# Designing a minibinder against Cas2

The target is Cas2, a CRISPR-associated protein that helps microbes store fragments of invading DNA. The site combines two of its helices with neighbouring loops and the start of its chain.

Target sequence: MKMNTILISYDLRAPGKDYPKLKSHLESYGNWAKPLESVWLIRTALTAVQVRDAAKNNVDQNDKIFAVDITSKESAWNNLSNDVSQWIQSNWK

The starting binder, a helical protein of 90 residues: NEELTEEEKMQTMVVLYRQFLNIFKSKNGNAKAAQKQFKKQYGDLDVFEEVFEEVAKEIAAAKGGAEEVIARLEKLLKKAKAKAKKLQNQ

Here is the predicted structure of the unmutated complex.
């Protein structure tokens, strides 16, 4: 079984939504980076579908979630922190 | 194709324990419905059978119904998180 690199993005619309619950959930993967405010990169054995299914339980039913498996795909960035840049370089294969 | 490291396996198990707990709550404490959905969503993962057996053991041991199942699963999750963090720090 191999590890995937999953990009997950979300759009949380409701004021007062339990955003800390989703944050805690995503951090529990244990190997992740957060390049943008609403974008996480997760290194996991789970598929994009499975990551989406897990995230769904931590948001409102009207919230938007998008997940995609980006393992070994070309990436490029501008003005990300050194920690995130190093994470991407280490977790992309 | 390489096998998951011990750390990677434990991190995956932590996610699966959290997912079962969330599904169990969403099914209003219906263990059979929760187990069915959990297997449908995660049954293809290598660590699934170990997680599924541990969850079934806690459900069977719970005599206080759904609230005791939740308490037992939260304790199991806490132990798994601690082990994952220990492996990460090795």
């Amino acid at each position: 079984m191999k590890m995937n690199t999953i990009l997950i993005s979300y759009d949380l619309r409701a004021p007062g939504k339990d955003y800390p619950k989703l944050k805690s959930h995503l951090e529990s993967y244990g190997n992740w980076a957060k390049p943008l405010e609403s974008v996480w990169l997760i290194r996991t054995a789970l598929t994009a579908v499975q990551v989406r299914d897990a995230a769904k339980n931590n948001v409102d039913q009207n919230d938007k979630i998008f997940a995609v498996d980006i393992t070994s795909k070309e990436s490029a960035w501008n003005n990300l922190s050194n920690d995130v840049s190093q994470w991407i370089q280490s977790n992309w294969k | 194709n390489e096998e998951l490291t011990e750390e990677e396996k434990m991190q995956t198990m932590v996610v699966l324990y959290r997912q079962f707990l969330n599904i169990f709550k969403s099914k209003n404490g219906n263990a059979k419905a929760a187990q069915k959905q959990f297997k449908k969503q995660y049954g293809d993962l290598d660590v699934f059978e170990e997680v599924f057996e541990e969850v079934a053991k806690e459900i069977a041991a719970a005599k206080g119904g759904a609230e005791e199942v939740i308490a037992r699963l939260e304790k199991l999750l806490k132990k798994a998180k601690a082990k994952a963090k220990k492996l990460q720090n090795q």

All structures and outcomes here are computed predictions, untested in the laboratory. Every mutation is in the binder, and each design is built on and compared with the current lead, initially the starting sequence.

## The binder's first two helices

What happens on changing serine 26 to asparagine and glutamine 41 to serine?

The design is predicted to bind worse and is set aside. Asn26 makes a hydrogen bond to target Asn57, where serine had no steady contact. Ser41 keeps the backbone hydrogen bond to target Gln50 but no longer lies against target Asp53. That loss may outweigh the new bond, though the pair hides each mutation's share.

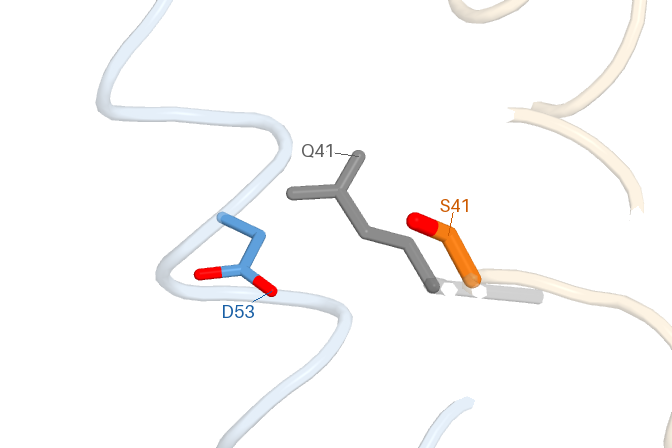
Glutamine 41 to serine near target Asp53, with the old side chain gray, the new one orange and target residues blue. The close-ups each come from a single predicted structure, whose polar contacts are dashed; the text counts only contacts that most of the models share.

How does glutamine 11 to arginine fare alongside tyrosine 42 to phenylalanine?

The score is about level, so the current lead stays. Arg11 still rests on target Gly30, adding a hydrogen bond to its backbone and contact with target Asn31. Phe42, lacking a hydroxyl, loses tyrosine's hydrogen bonds to the backbone of target Gln50 and Ala54 but stays against Gln50. The changes could offset each other, or both could matter little.

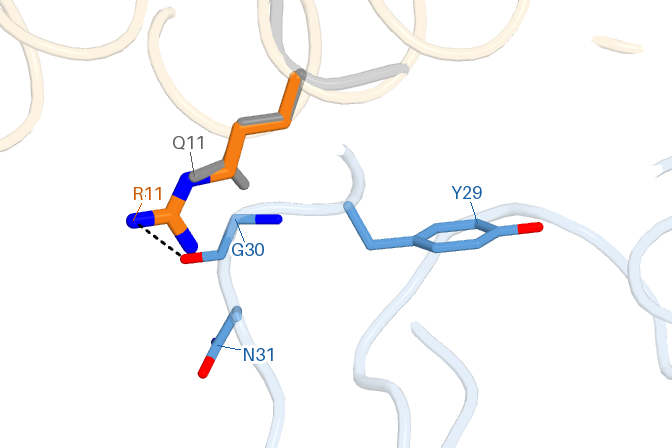
Glutamine 11 to arginine, with target Tyr29, Gly30 and Asn31.

What does arginine 18 to asparagine do?

Predicted binding is essentially unchanged, and the mutation is not kept. Arginine lies against target His25, which the shorter asparagine only grazes, while binder Leu45 gains contact with target Met1. The long, charged side chain seems dispensable.

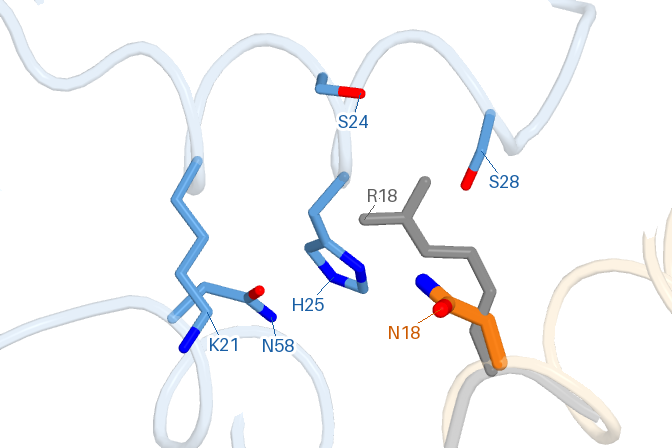
Arginine 18 to asparagine, with target residues including Ser24, His25 and Ser28.

And glutamine 19 to threonine?

This mutation is predicted to strengthen binding, and the design becomes the current lead. Glutamine sits against target Ala54 and hydrogen-bonds to target Asn57, whereas threonine just brushes both. Binder Asn22, a helical turn away, gains a hydrogen bond to target Asn58. Perhaps the compact side chain lets the helix settle more favorably.

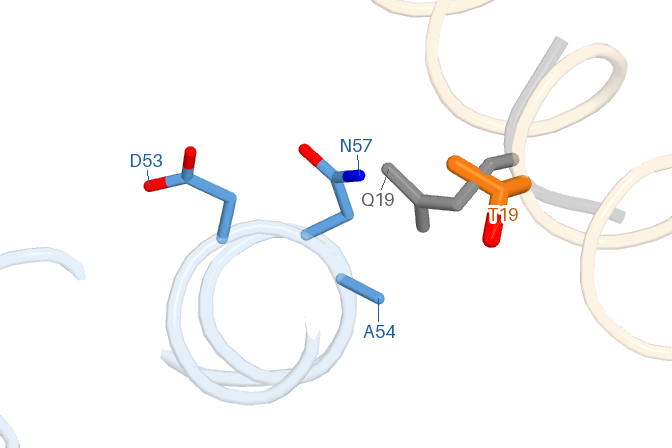
Glutamine 19 to threonine, with target Asp53, Ala54 and Asn57.

## Around the target's Tyr29, Leu46 and Gln50

What comes of tyrosine 42 to threonine with aspartate 46 to valine?

The modelled interface deteriorates sharply. Thr42 hardly reaches target Gln50 and loses tyrosine's hydrogen bonds, and binder Gln41 loses a bond it makes to target Asp53 in the current lead. Val46 contacts target Met1 as aspartate does. The missing ring is a plausible cause, but valine may contribute.

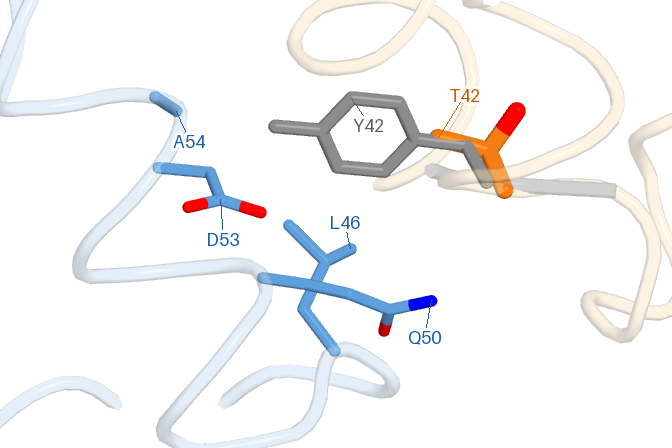
Tyrosine 42 to threonine, with target Leu46, Gln50, Asp53 and Ala54.

How does the binder take valine 15 to tyrosine and tyrosine 42 to methionine?

It is predicted to bind far worse. In the current lead, Val15 nestles against target Tyr29, and Tyr42 engages target Gln50 and Ala54. The variant has no reliable placement, so its contacts cannot be read. Crowding at 15 and loss of the ring at 42 are both possible causes.

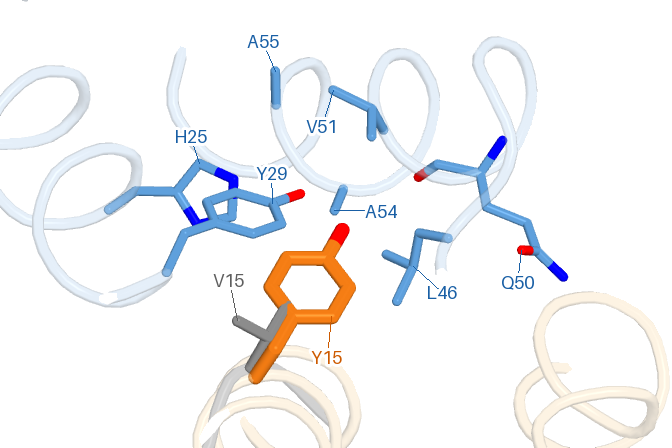
Valine 15 to tyrosine, laid onto the earlier design's pose, with target residues including Tyr29, Leu46 and Ala54.

## The binder's third helix

Does alanine 56 to methionine make a difference?

The score scarcely moves, and alanine stays. Neither residue touches the target consistently, so the extra hydrophobic bulk has no apparent partner there.

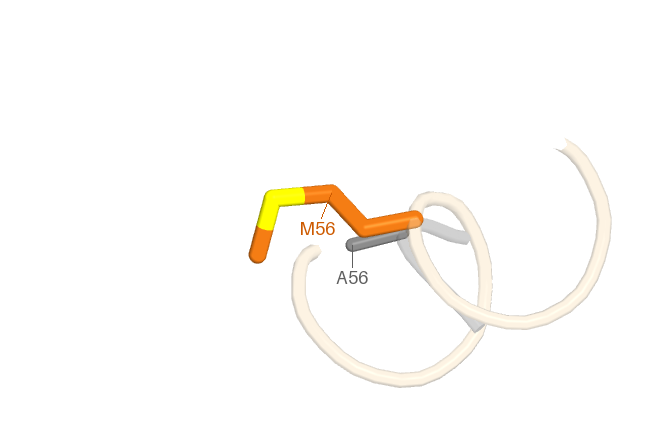
Alanine 56 to methionine, with no target residue close enough to draw.

## Along the first helix

What about valine 15 to threonine with tyrosine 42 to asparagine?

This design is far inferior by the score. Thr15, shaped like valine but polar, keeps contact with target Tyr29 and adds target Leu46. Asn42 loses tyrosine's hydrogen bonds and only skims target Gln50. Binder Gln11 and Leu45 also slip off target Gly30 and Ala45, respectively, and binder Gln41 loses its bond to target Asp53. Shrinking residue 42 may again be costly, as may a hydroxyl in nonpolar surroundings at 15.

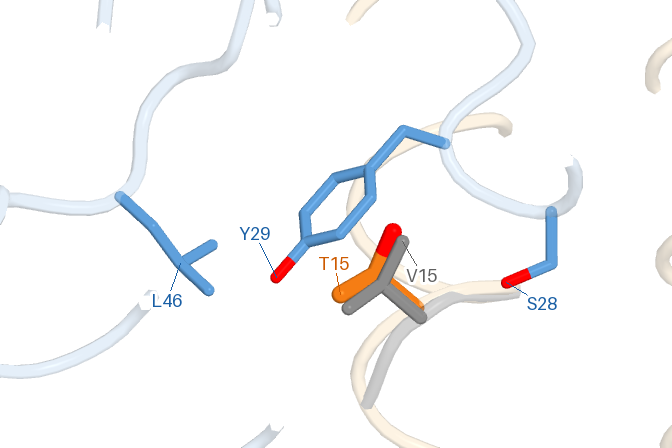
Valine 15 to threonine, with target Ser28, Tyr29 and Leu46.

What is the effect of valine 15 to tryptophan alone?

It is predicted to weaken binding greatly. Valine's contact with target Tyr29 gives way to a complex with no dependable arrangement. This single mutation suggests that the space suits a small side chain and cannot hold a large ring, consistent with the tyrosine variant.

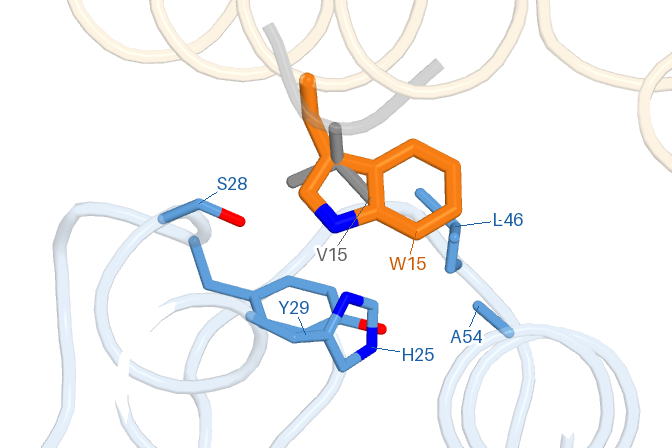
Valine 15 to tryptophan, with target residues including His25, Tyr29 and Leu46.

How do asparagine 22 to tyrosine and aspartate 46 to valine work together?

The modelled interface deteriorates. Tyr22 still leans on target Asn57 but lacks the hydrogen bond that asparagine's amide makes to target Asn58. Val46 again stays against target Met1. The lost bond may explain the decline, although valine's effect is not separated from it.

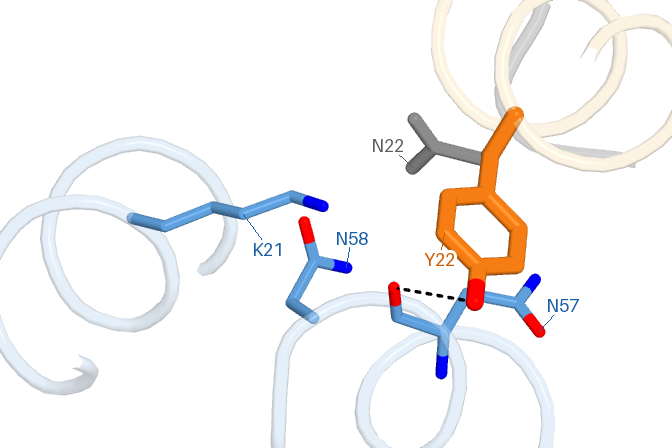
Asparagine 22 to tyrosine, with target Lys21, Asn57 and Asn58.

## The loops beside the target's Met1

What follows from glutamate 3 to isoleucine and aspartate 46 to methionine?

The binder is predicted to bind much worse. Residue 3 grazes target Met1 before and after, and residue 46 remains against it. Binder Leu45 loses contact with target Ala45, but the contacts do not explain so large a drop. Both mutations replace negative charges with hydrophobic groups, which may suit these loops poorly.

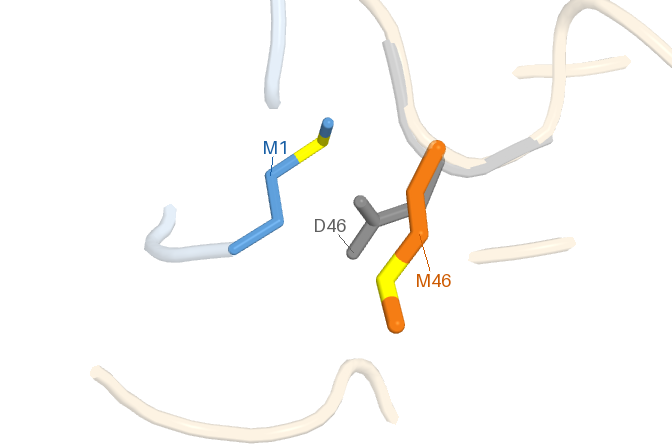
Aspartate 46 to methionine, with target Met1.

## From the target's His25 to Asn57

What happens when arginine 18 to asparagine is paired with serine 26 to asparagine?

The design is superior by the score and becomes the current lead. Before the change, Arg18 hydrogen-bonds to target Ser24 and lies against Ser24 and His25. Asn18 instead bonds to His25 and rests on target Ser28. Asn26 reaches the backbone of target Asn57 with a hydrogen bond that serine lacks.

Binder Val14 and Thr19 gain contact with target Ser28 and Ala54, respectively, while binder Gln11 and Asn22 ease away from target Gly30 and Asn57. Short amides seem to suit these polar patches. Neither mutation is tested alone with Thr19 present, so the credit belongs to the pair.

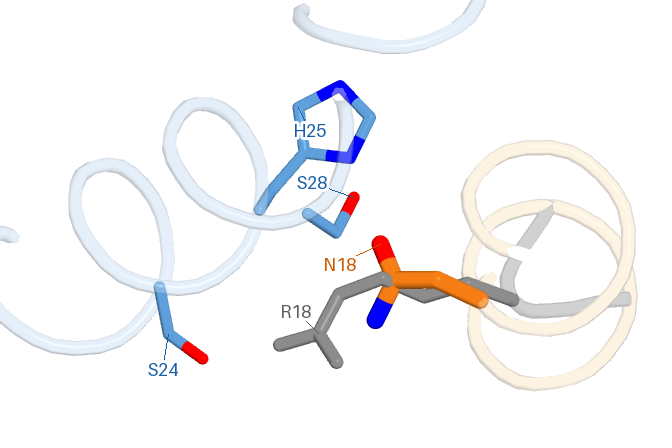
Arginine 18 to asparagine, with target Ser24, His25 and Ser28.

Where do glutamine 11 to phenylalanine and asparagine 26 to glycine lead?

They are predicted to weaken binding substantially. Phe11 lies on target Tyr29 and Gly30, which glutamine now only brushes, but Gly26 loses the bond to target Asn57. Binder Asn18 loses its bond to target His25, and binder Val14 and Leu4 leave target Ser28 and Lys2. New contacts from binder Asn22 and Gln88 do not make up the difference. The ring may shift the helix, or flexible glycine may loosen it.

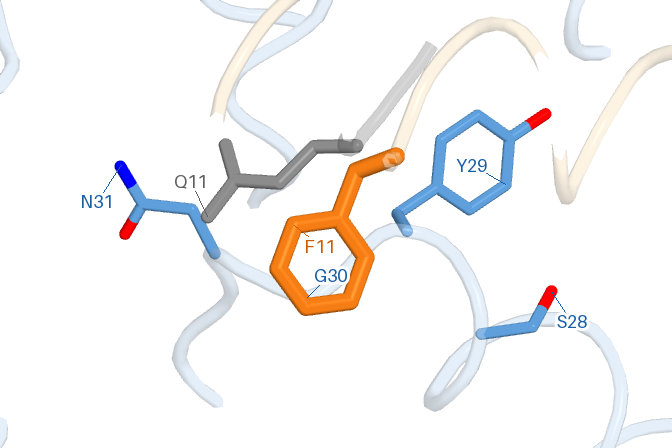
Glutamine 11 to phenylalanine, with target Ser28, Tyr29, Gly30 and Asn31.

## Around the target's Gly30, Ala45 and Gln50

What is the result of leucine 4 to threonine with leucine 45 to tyrosine?

The modelled interface deteriorates severely. In the current lead, Leu4 fits against target Met1, Lys2, Met3 and Ala45, while Leu45 covers target Ala45 and Leu46. The variant cannot be placed with confidence. Threonine may offer this largely nonpolar patch too little hydrophobic surface, or tyrosine may be too bulky.

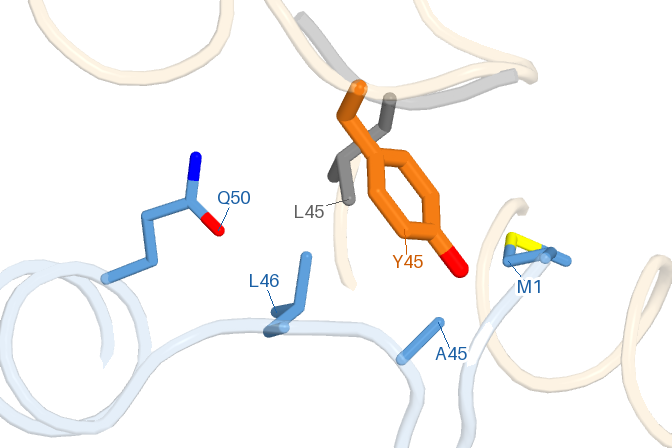
Leucine 45 to tyrosine, with target Met1, Ala45, Leu46 and Gln50.

How does glutamine 11 to arginine do by itself?

It is predicted to bind about equally well, and glutamine stays. Both side chains only skim target Tyr29, Gly30 and Asn31, and arginine's earlier hydrogen bond is absent. The position appears to tolerate either flexible, polar residue.

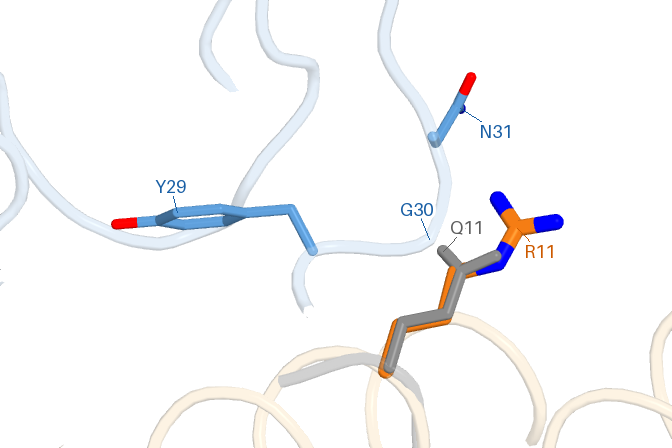
Glutamine 11 to arginine, with target Tyr29, Gly30 and Asn31.

And tyrosine 42 to phenylalanine by itself?

The modelled interface holds about steady, so tyrosine stays. Phe42 gives up the hydrogen bonds to the backbone of target Gln50 and Ala54, yet its ring lies against target Leu46, Gln50, Asp53 and Ala54. Binder Leu45 gains contact with target Gln50, while binder Gln41 loses its bond to target Asp53. The ring appears to matter more than the hydroxyl.

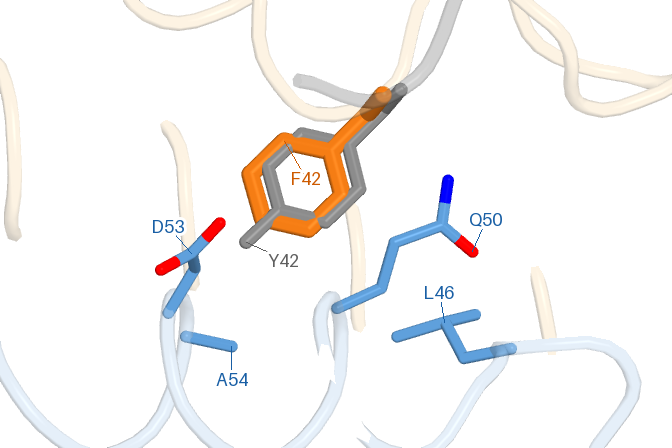
Tyrosine 42 to phenylalanine, with target Leu46, Gln50, Asp53 and Ala54.

## What this surface asks of a binder

The best design carries glutamine 19 to threonine, arginine 18 to asparagine and serine 26 to asparagine. It has a confidently modelled interface and is predicted to bind far better than the start.

Its sequence: NEELTEEEKMQTMVVLYNTFLNIFKNKNGNAKAAQKQFKKQYGDLDVFEEVFEEVAKEIAAAKGGAEEVIARLEKLLKKAKAKAKKLQNQ

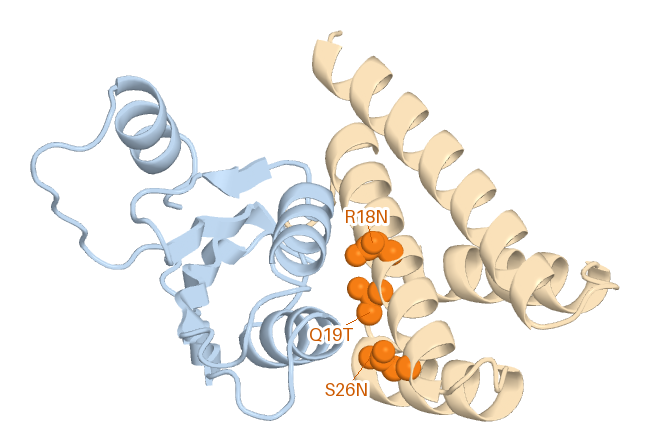
The final complex, with the target pale blue, the binder pale orange and the side chains that differ from the start as orange spheres.

The predictions favor a binder with small Val15 against target Tyr29, an aromatic ring at 42 over target Leu46 and Gln50, and leucines at 4 and 45 around target Ala45. Along the first helix they favor compact polar residues: Thr19 by target Ala54, and asparagines at 18, 22 and 26 bonding to target His25, Asn58 and Asn57, respectively. Binder Gln41 and Asp44 add hydrogen bonds to target Asp53 and Gln50.

The clearest thing to avoid is a large ring at binder position 15. Losing the ring at 42, replacing the leucines, shortening Gln41, placing rings at 11 or 22, putting glycine at 26, and making 3 or 46 hydrophobic also accompany weaker predicted binding, but only in paired mutations, so those cautions are less certain.